The target is a SnoaL-like domain-containing protein from Actinomycetes.

Target sequence: MTDLNDLAHRYAALWNEPDAETRRAAVAGLFAADAAHYTPTREFHGHAELEERVAGAYEQWVAPGTYVFRAGAGAEGHHHAVRLTWEMVRRDTGEVDSVGFDFLVLDEHGLIRSDHQFVGR

Starting nanobody, numbered sequentially along the chain: EVQLLESGGGEVQPGGSLRLSCAASGFTISSSLTHWYRQAPGKQREWVSTIFISGSTRYAESVKGRFTISRDNAKNTLYLQMSSLRAEDTAVYYCARPVPGHPFADVWGQGTLVTVKP

A model of the two together, with the target as the first chain:
Amino acid sequence: MTDLNDLAHRYAALWNEPDAETRRAAVAGLFAADAAHYTPTREFHGHAELEERVAGAYEQWVAPGTYVFRAGAGAEGHHHAVRLTWEMVRRDTGEVDSVGFDFLVLDEHGLIRSDHQFVGR
Amino acid sequence: EVQLLESGGGEVQPGGSLRLSCAASGFTISSSLTHWYRQAPGKQREWVSTIFISGSTRYAESVKGRFTISRDNAKNTLYLQMSSLRAEDTAVYYCARPVPGHPFADVWGQGTLVTVKP
Repeated sequence: MTDLNDLAHRYAALWNEPDAETRRAAVAGLFAADAAHYTPTREFHGHAELEERVAGAYEQWVAPGTYVFRAGAGAEGHHHAVRLTWEMVRRDTGEVDSVGFDFLVLDEHGLIRSDHQFVGR
Repeated sequence: EVQLLESGGGEVQPGGSLRLSCAASGFTISSSLTHWYRQAPGKQREWVSTIFISGSTRYAESVKGRFTISRDNAKNTLYLQMSSLRAEDTAVYYCARPVPGHPFADVWGQGTLVTVKP
């Protein structure tokens, strides 16, 4: 039923969304209300903090016109856990400057309850 | 080359105040997210505060109401104003920003030591 490729694409698309209202709706459509999002050095709890996290990444990497995020290949899942990858790609050249991975745990409704985001090569 | 240099650390009594500075070079301070982190001896690095490109600010719960992050674009400098200092605030404080092109790796300064006397 739930397509892991669809989840991966919706996840990546969130980080490219310039409109605050659309971004807010996308966060609510992907994350449980009490979701936790972890990076190596920070954590974000609930939709409001997640929205701020996503907006900050958009402002840093995407809004200047330099990068776009896209879904990586090979999303895998079992037992409500999903491993997905994403790429940070230069708009002008198509070069991949960074790759990231997330370990997600979904709730019974298919929403992300926890998201551990890892630095890739 | 992107570089960050912290200063302003020192010894202070409980309840005291300090202002830390982070001089940025190789980029315009307002063009990047910038953060303060701290690390007490034997502990993992702990996020303290972020100022976003928009100017919005966020704080760790442990420092909210006591610390203020700000920047001076004319001086290309990030600040952390600390007040109501406690013994648990003792740490080396670092400023940081994302490595260009690498969203989860940071460029760090050398750090500045803040010691709050018991």

All structures and outcomes here are computed predictions, untested by experiment.

What happens when the binder takes both T50W in CDR2 and G101L in CDR3? T50 hydrogen-bonds to target R42, and G101 makes a backbone hydrogen bond to target S98.

Result: Predicted binding is about the same, so the starting nanobody remains the working design. W50 rests against target G56 and L101 keeps the backbone bond. Gains elsewhere, such as binder P103 meeting target F69, may offset the lost hydrogen bonds to target T41 and R42.

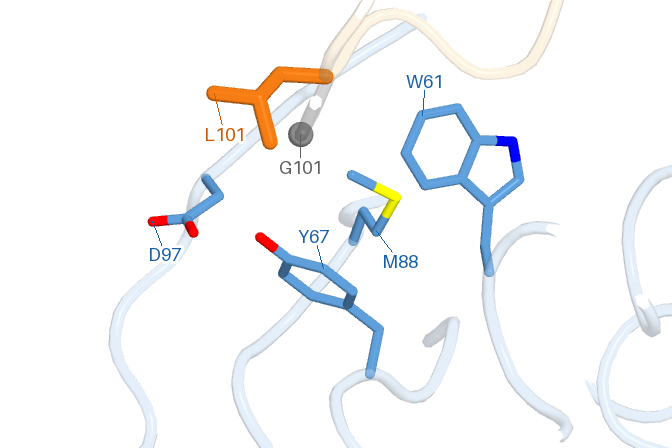
G101L is shown with the old residue gray, the new one orange, and target W61, Y67, M88 and D97 blue. Dashes in these pictures mark polar contacts in a single prediction; the text follows the consensus of the predictions, so the two can differ.

How does T50W fare alone, trading the threonine that bonds to target R42 for a bulky ring?

Result: The mutant scores far below the working design and cannot be placed reliably on the target. G101L evidently compensated for the tryptophan, though the contacts do not show how.

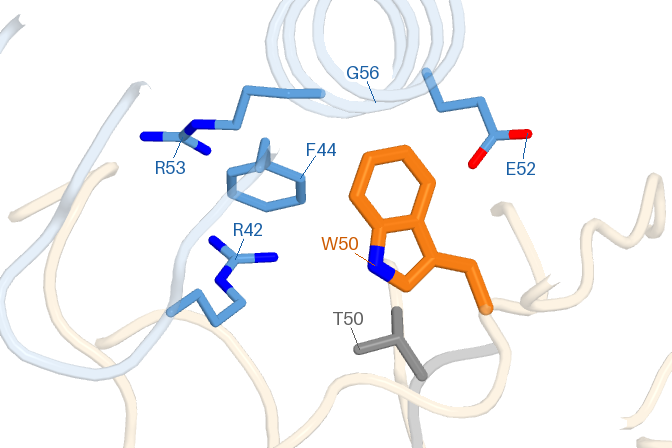
T50W is shown beside target R42, F44, E52, R53 and G56.

Binder H102, in CDR3, only grazes target W61, M88, D97 and S98. What does H102K do?

Result: Predicted binding is essentially unchanged, and the replacement is not kept. Lysine brushes the same residues, apparently gaining little from the negative charge of target D97.

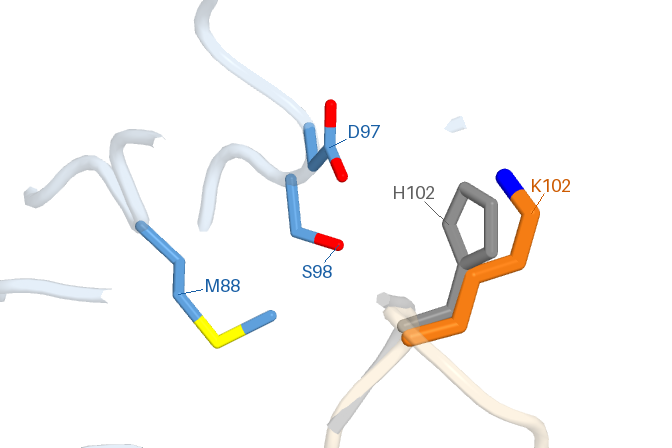
H102K appears near target M88, D97 and S98.

What about I53R in CDR2 together with D106F in CDR3? Binder I53 lies against target E59 and Q60, while D106 has no consistent partner on the target.

Result: Predicted binding is much weaker, with no dependable bound arrangement. Losing the isoleucine's packing or disturbing CDR3 could be responsible, but the pair does not separate these effects.

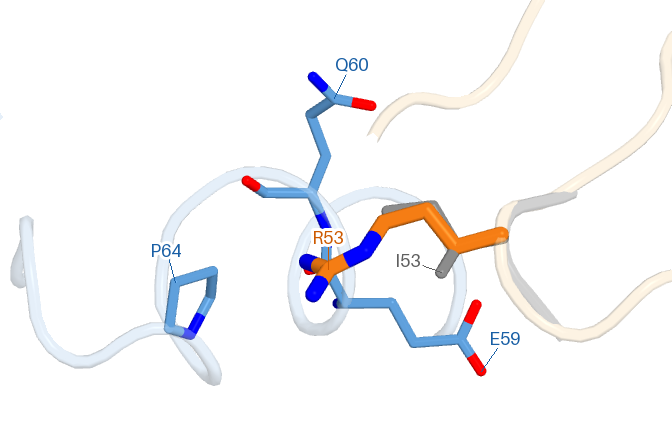
I53R is overlaid on the earlier design's pose, near target E59, Q60 and P64.

Does it matter if T50W is paired with R97H in CDR3? Binder T50 bonds to target R42, and R97 just reaches target Q60.

Result: This mutant scores far below the working design, and its placement is uncertain. It resembles T50W alone, so it says little about the histidine.

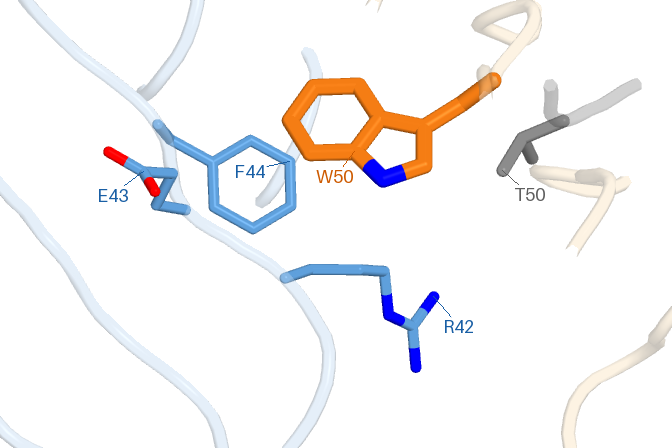
T50W is drawn with target R42, E43 and F44.

In CDR3, H102 touches the target only lightly, while F104 sits against target W86, Q117 and V119. What follows from H102Q with F104T?

Result: Predicted binding is stronger, and both replacements enter the working design. Q102 remains peripheral, and T104 keeps target Q117 and V119 but loses W86. Binder H35 now meets target R42, and binder D106 hydrogen-bonds to target T41. A smaller residue at 104 may let the binder settle differently, although neither replacement can be credited alone.

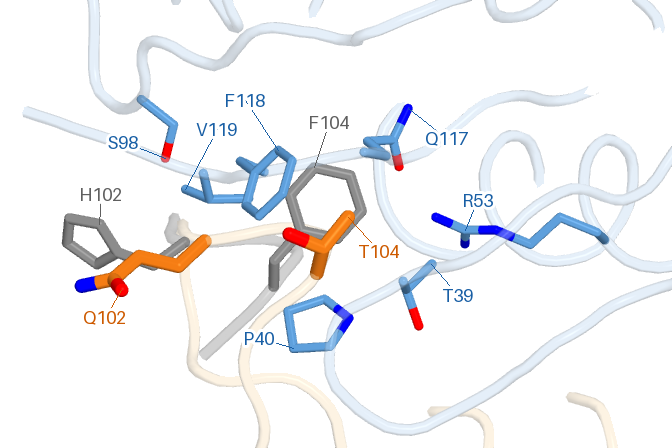
F104T and H102Q are shown with target T39, P40, S98, Q117 and V119.

How does CDR1 respond to S32Y with L33I? Binder S32 hydrogen-bonds to target Q60, while L33 makes a backbone bond to that residue and leans on target G56.

Result: The pair is predicted to diminish binding sharply, leaving no trustworthy pose. Extra bulk at 32 or branching near the backbone at 33 might disrupt the bonds to target Q60.

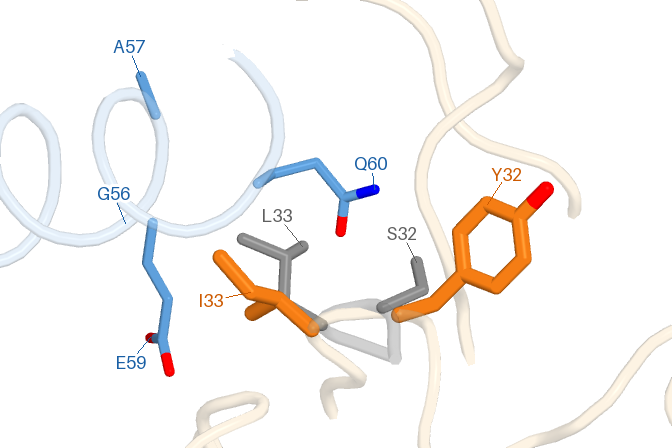
S32Y and L33I appear beside target G56, A57, E59 and Q60.

Binder S54, in CDR2, skims target E59, and binder T104 contacts target Q117 and V119. What do S54D and T104W do together?

Result: The mutant scores far below the working design and has no well-defined position on the target. Aspartate may repel target E59, tryptophan may be too large for its site, or both.

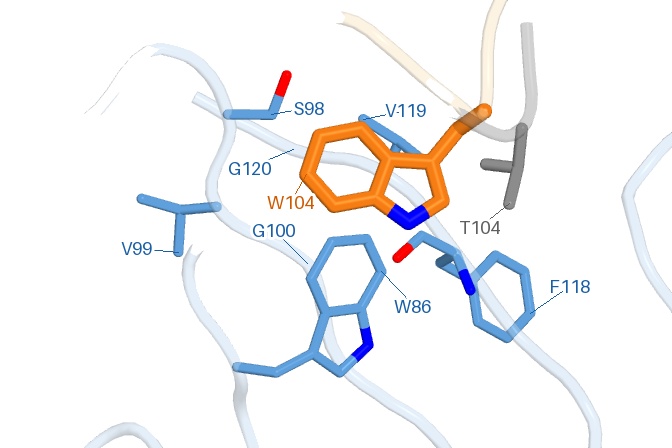
T104W is overlaid on the earlier design's pose, among target W86, S98, F118 and V119.

What if the binder takes two tyrosines, S54Y and G101Y? S54 lightly touches target E59, and G101 has its backbone bond to target S98.

Result: Predicted binding is weaker. Y54 gains packing and a backbone bond with target E59, but Y101 loses the bond to target S98, and binder Y37 parts from target T41. These losses plausibly outweigh the gains.

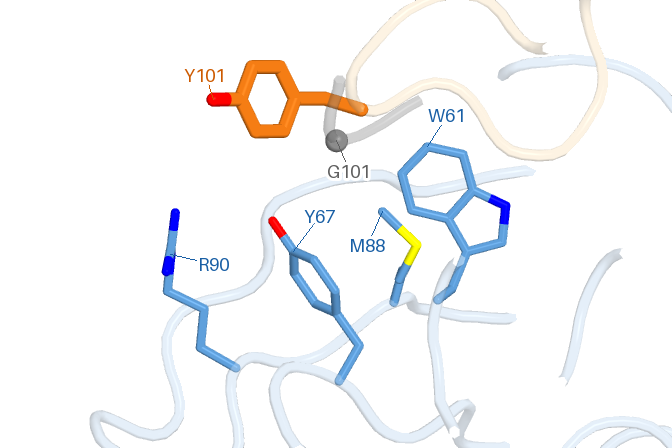
G101Y is shown near target W61, Y67, M88 and R90.

Binder L33 contacts target G56 and Q60, and P98 in CDR3 rests on target Q60 and W61. What is the effect of the polar replacements L33S and P98N?

Result: They are predicted to diminish binding greatly, and no reliable complex emerges. Both remove nonpolar surface, and losing proline may also loosen CDR3.

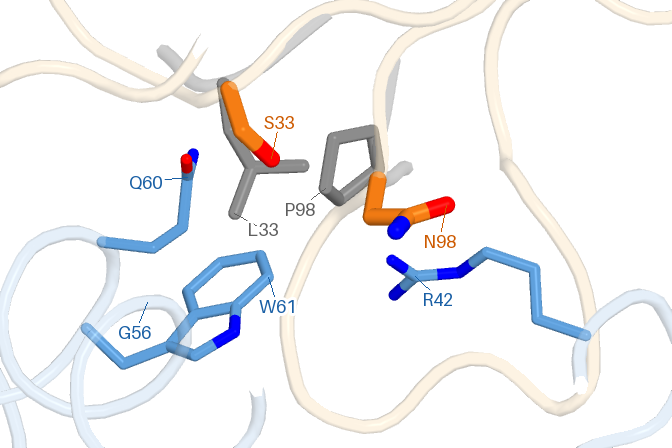
L33S and P98N are overlaid on the earlier design's pose, with target R42, G56, Q60 and W61.

Binder T104 lies against target Q117 and V119. How does T104L compare?

Result: The mutant scores far above the working design and takes its place. Leucine keeps those partners and adds target T39, P40, W86 and F118. Binder T50 regains its bond to target R42, while the contacts gained earlier by binder H35 and D106 disappear. A medium-sized, branched hydrophobic side chain seems to fill this largely nonpolar pocket better than threonine.

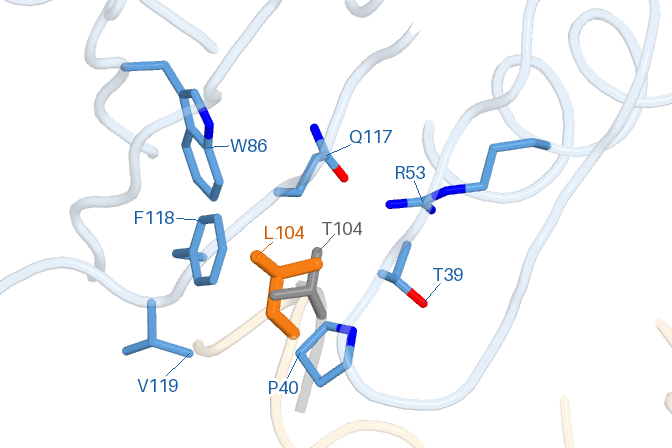
T104L is drawn among target T39, P40, W86, Q117, F118 and V119.

Next door in CDR3, P103 nestles against target W61, W86 and M88. What does P103M change?

Result: Predicted binding is weaker, so proline stays. Methionine keeps both target tryptophans, reaches F69 and makes a backbone bond to S98, but loses M88. Proline's rigid ring may matter more than the added reach.

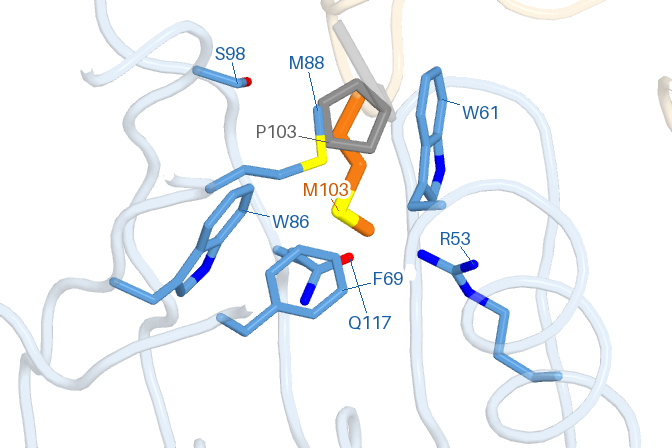
P103M appears with target W61, F69, W86, M88 and S98.

What comes of combining L33I with T50W? In the working design, L33 has a backbone bond to target Q60 and T50 bonds to target R42.

Result: This mutant scores far below the working design. I33 keeps the backbone bond and touches target G56 and Q60, while W50 lies against target R42, F44, E52 and R53 without the old hydrogen bond. These contacts do not readily explain so large a drop.

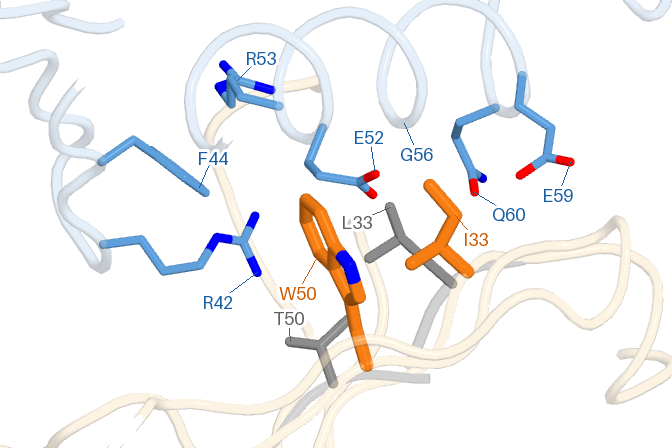
T50W and L33I are shown with target R42, F44, E52, R53, G56 and Q60.

And if T50W comes with R58F, also in CDR2? Binder T50 bonds to target R42, and R58 forms salt bridges with target E49 and E52.

Result: The pair is predicted to boost binding, and both are carried forward. W50 presses against target F44, E52 and R53 and hydrogen-bonds to E52. F58 gives up the salt bridges but stays against target E52, and binder F52 gains target A55 and E59. Removing the arginine may free target E52 to accept tryptophan's hydrogen bond, though R58F is not tested alone.

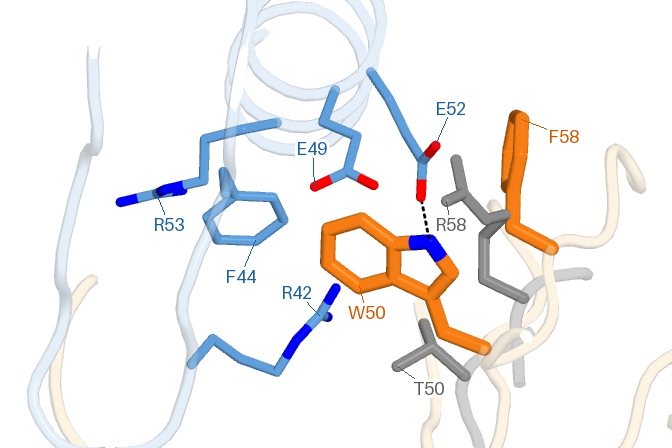
T50W and R58F appear beside target R42, F44, E49, E52 and R53.

Binder S32 still hydrogen-bonds to target Q60. What does S32Y do by itself?

Result: Predicted binding is much weaker. Tyrosine loses the bond and hardly meets target Q60, binder L33 stops packing there, and binder L104 loses target W86. The position appears to need a small polar side chain.

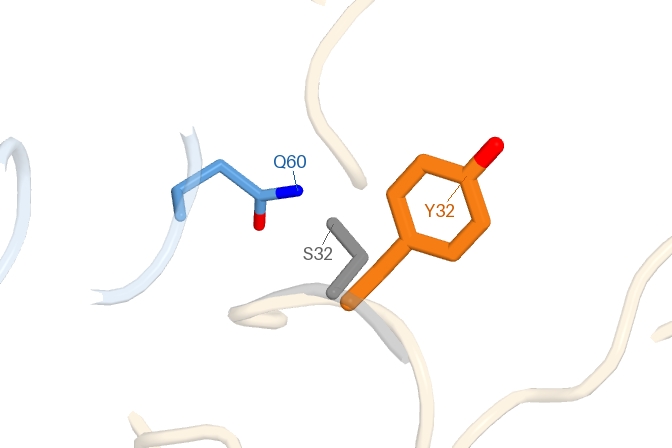
S32Y is shown next to target Q60.

Binder I53 now makes a backbone bond to target E59, while G101 only brushes target W61, Y67, M88, D97 and S98. How do I53E and G101V fare?

Result: The mutant scores far below the working design, with no convincing placement. Glutamate may be repelled by target E59, and valine may restrict a turn that glycine allows.

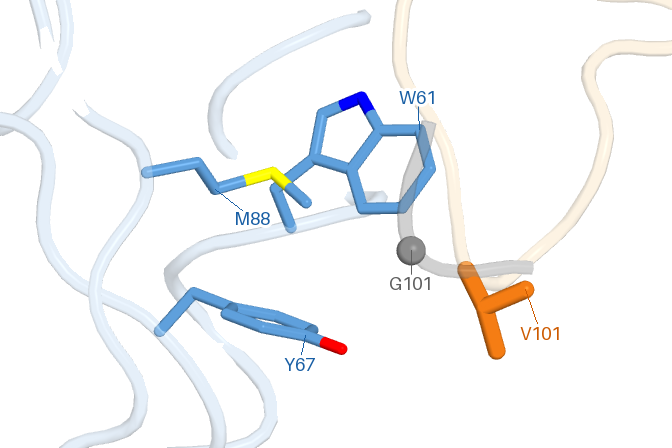
G101V is drawn near target W61, Y67 and M88.

What happens with L33T and P103Y? Binder L33 lies against target G56 and Q60, and P103 against target W61, W86, M88 and S98.

Result: Together they are predicted to diminish binding substantially. T33 trades its packing for another hydrogen bond to target Q60. Y103 adds bonds to target R53, S98 and Q117, but binder L104 loses target W86. The new bonds probably fail to repay the lost packing and loop rigidity.

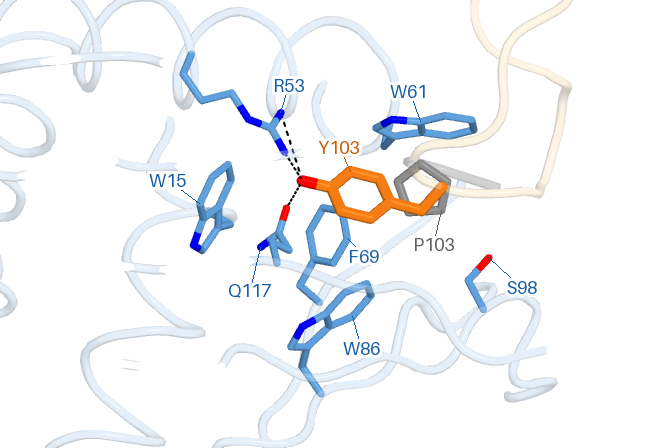
P103Y appears among target R53, W61, F69, W86, S98 and Q117.

Binder R97 makes only glancing contact with target Q60. Does R97N make a difference?

Result: Predicted binding is weaker, and arginine is retained. N97 has no lasting target contact, a change too small to explain the outcome. Arginine may instead help support the shape of CDR3.

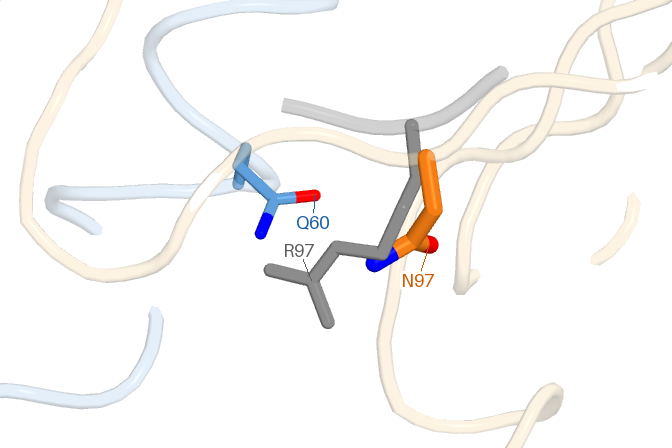
R97N is shown near target Q60.

The best design overall carries T50W, R58F, H102Q and F104L, and its predicted binding is far stronger than that of the starting nanobody.

Final sequence: EVQLLESGGGEVQPGGSLRLSCAASGFTISSSLTHWYRQAPGKQREWVSWIFISGSTFYAESVKGRFTISRDNAKNTLYLQMSSLRAEDTAVYYCARPVPGQPLADVWGQGTLVTVKP

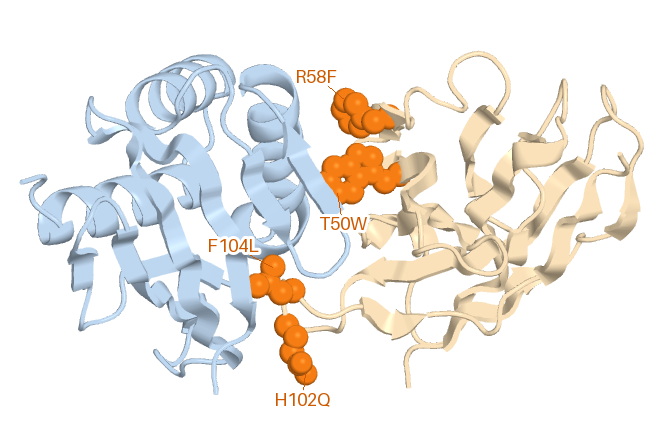
The final complex shows the target in pale blue and the binder in pale orange, with side chains that differ from the start as orange spheres.

Against this target, the predictions favor a compact, hydrophobic CDR3 contact surface. The clearest preference is for leucine at binder position 104, in the pocket of target T39, P40, W86 and Q117 to V119. Beside it, binder P103 covers target W61, W86 and M88, and binder P98 meets target Q60 and W61. Position 102 seems tolerant of different polar residues.

Along the target's helix, the predictions favor small, polar S32 and aliphatic L33 in the binder, both holding target Q60. Aromatic binder residues W50, F52 and F58 gather around target E52, although tryptophan at 50 is part of a gain only alongside F58. Binder I53 and S54 hydrogen-bond to target E59, and framework Y37 and W47 cover target T41 and R42.

The predictions disfavor tyrosine at binder position 32, methionine at 103 and asparagine at 97. Paired replacements suggest, less firmly, avoiding acidic residues at 53 and 54, very large rings at 103 and 104, and changes to L33 or P98. Throughout, a side chain that suits its site and its neighbors appears to matter more than one that simply adds contacts.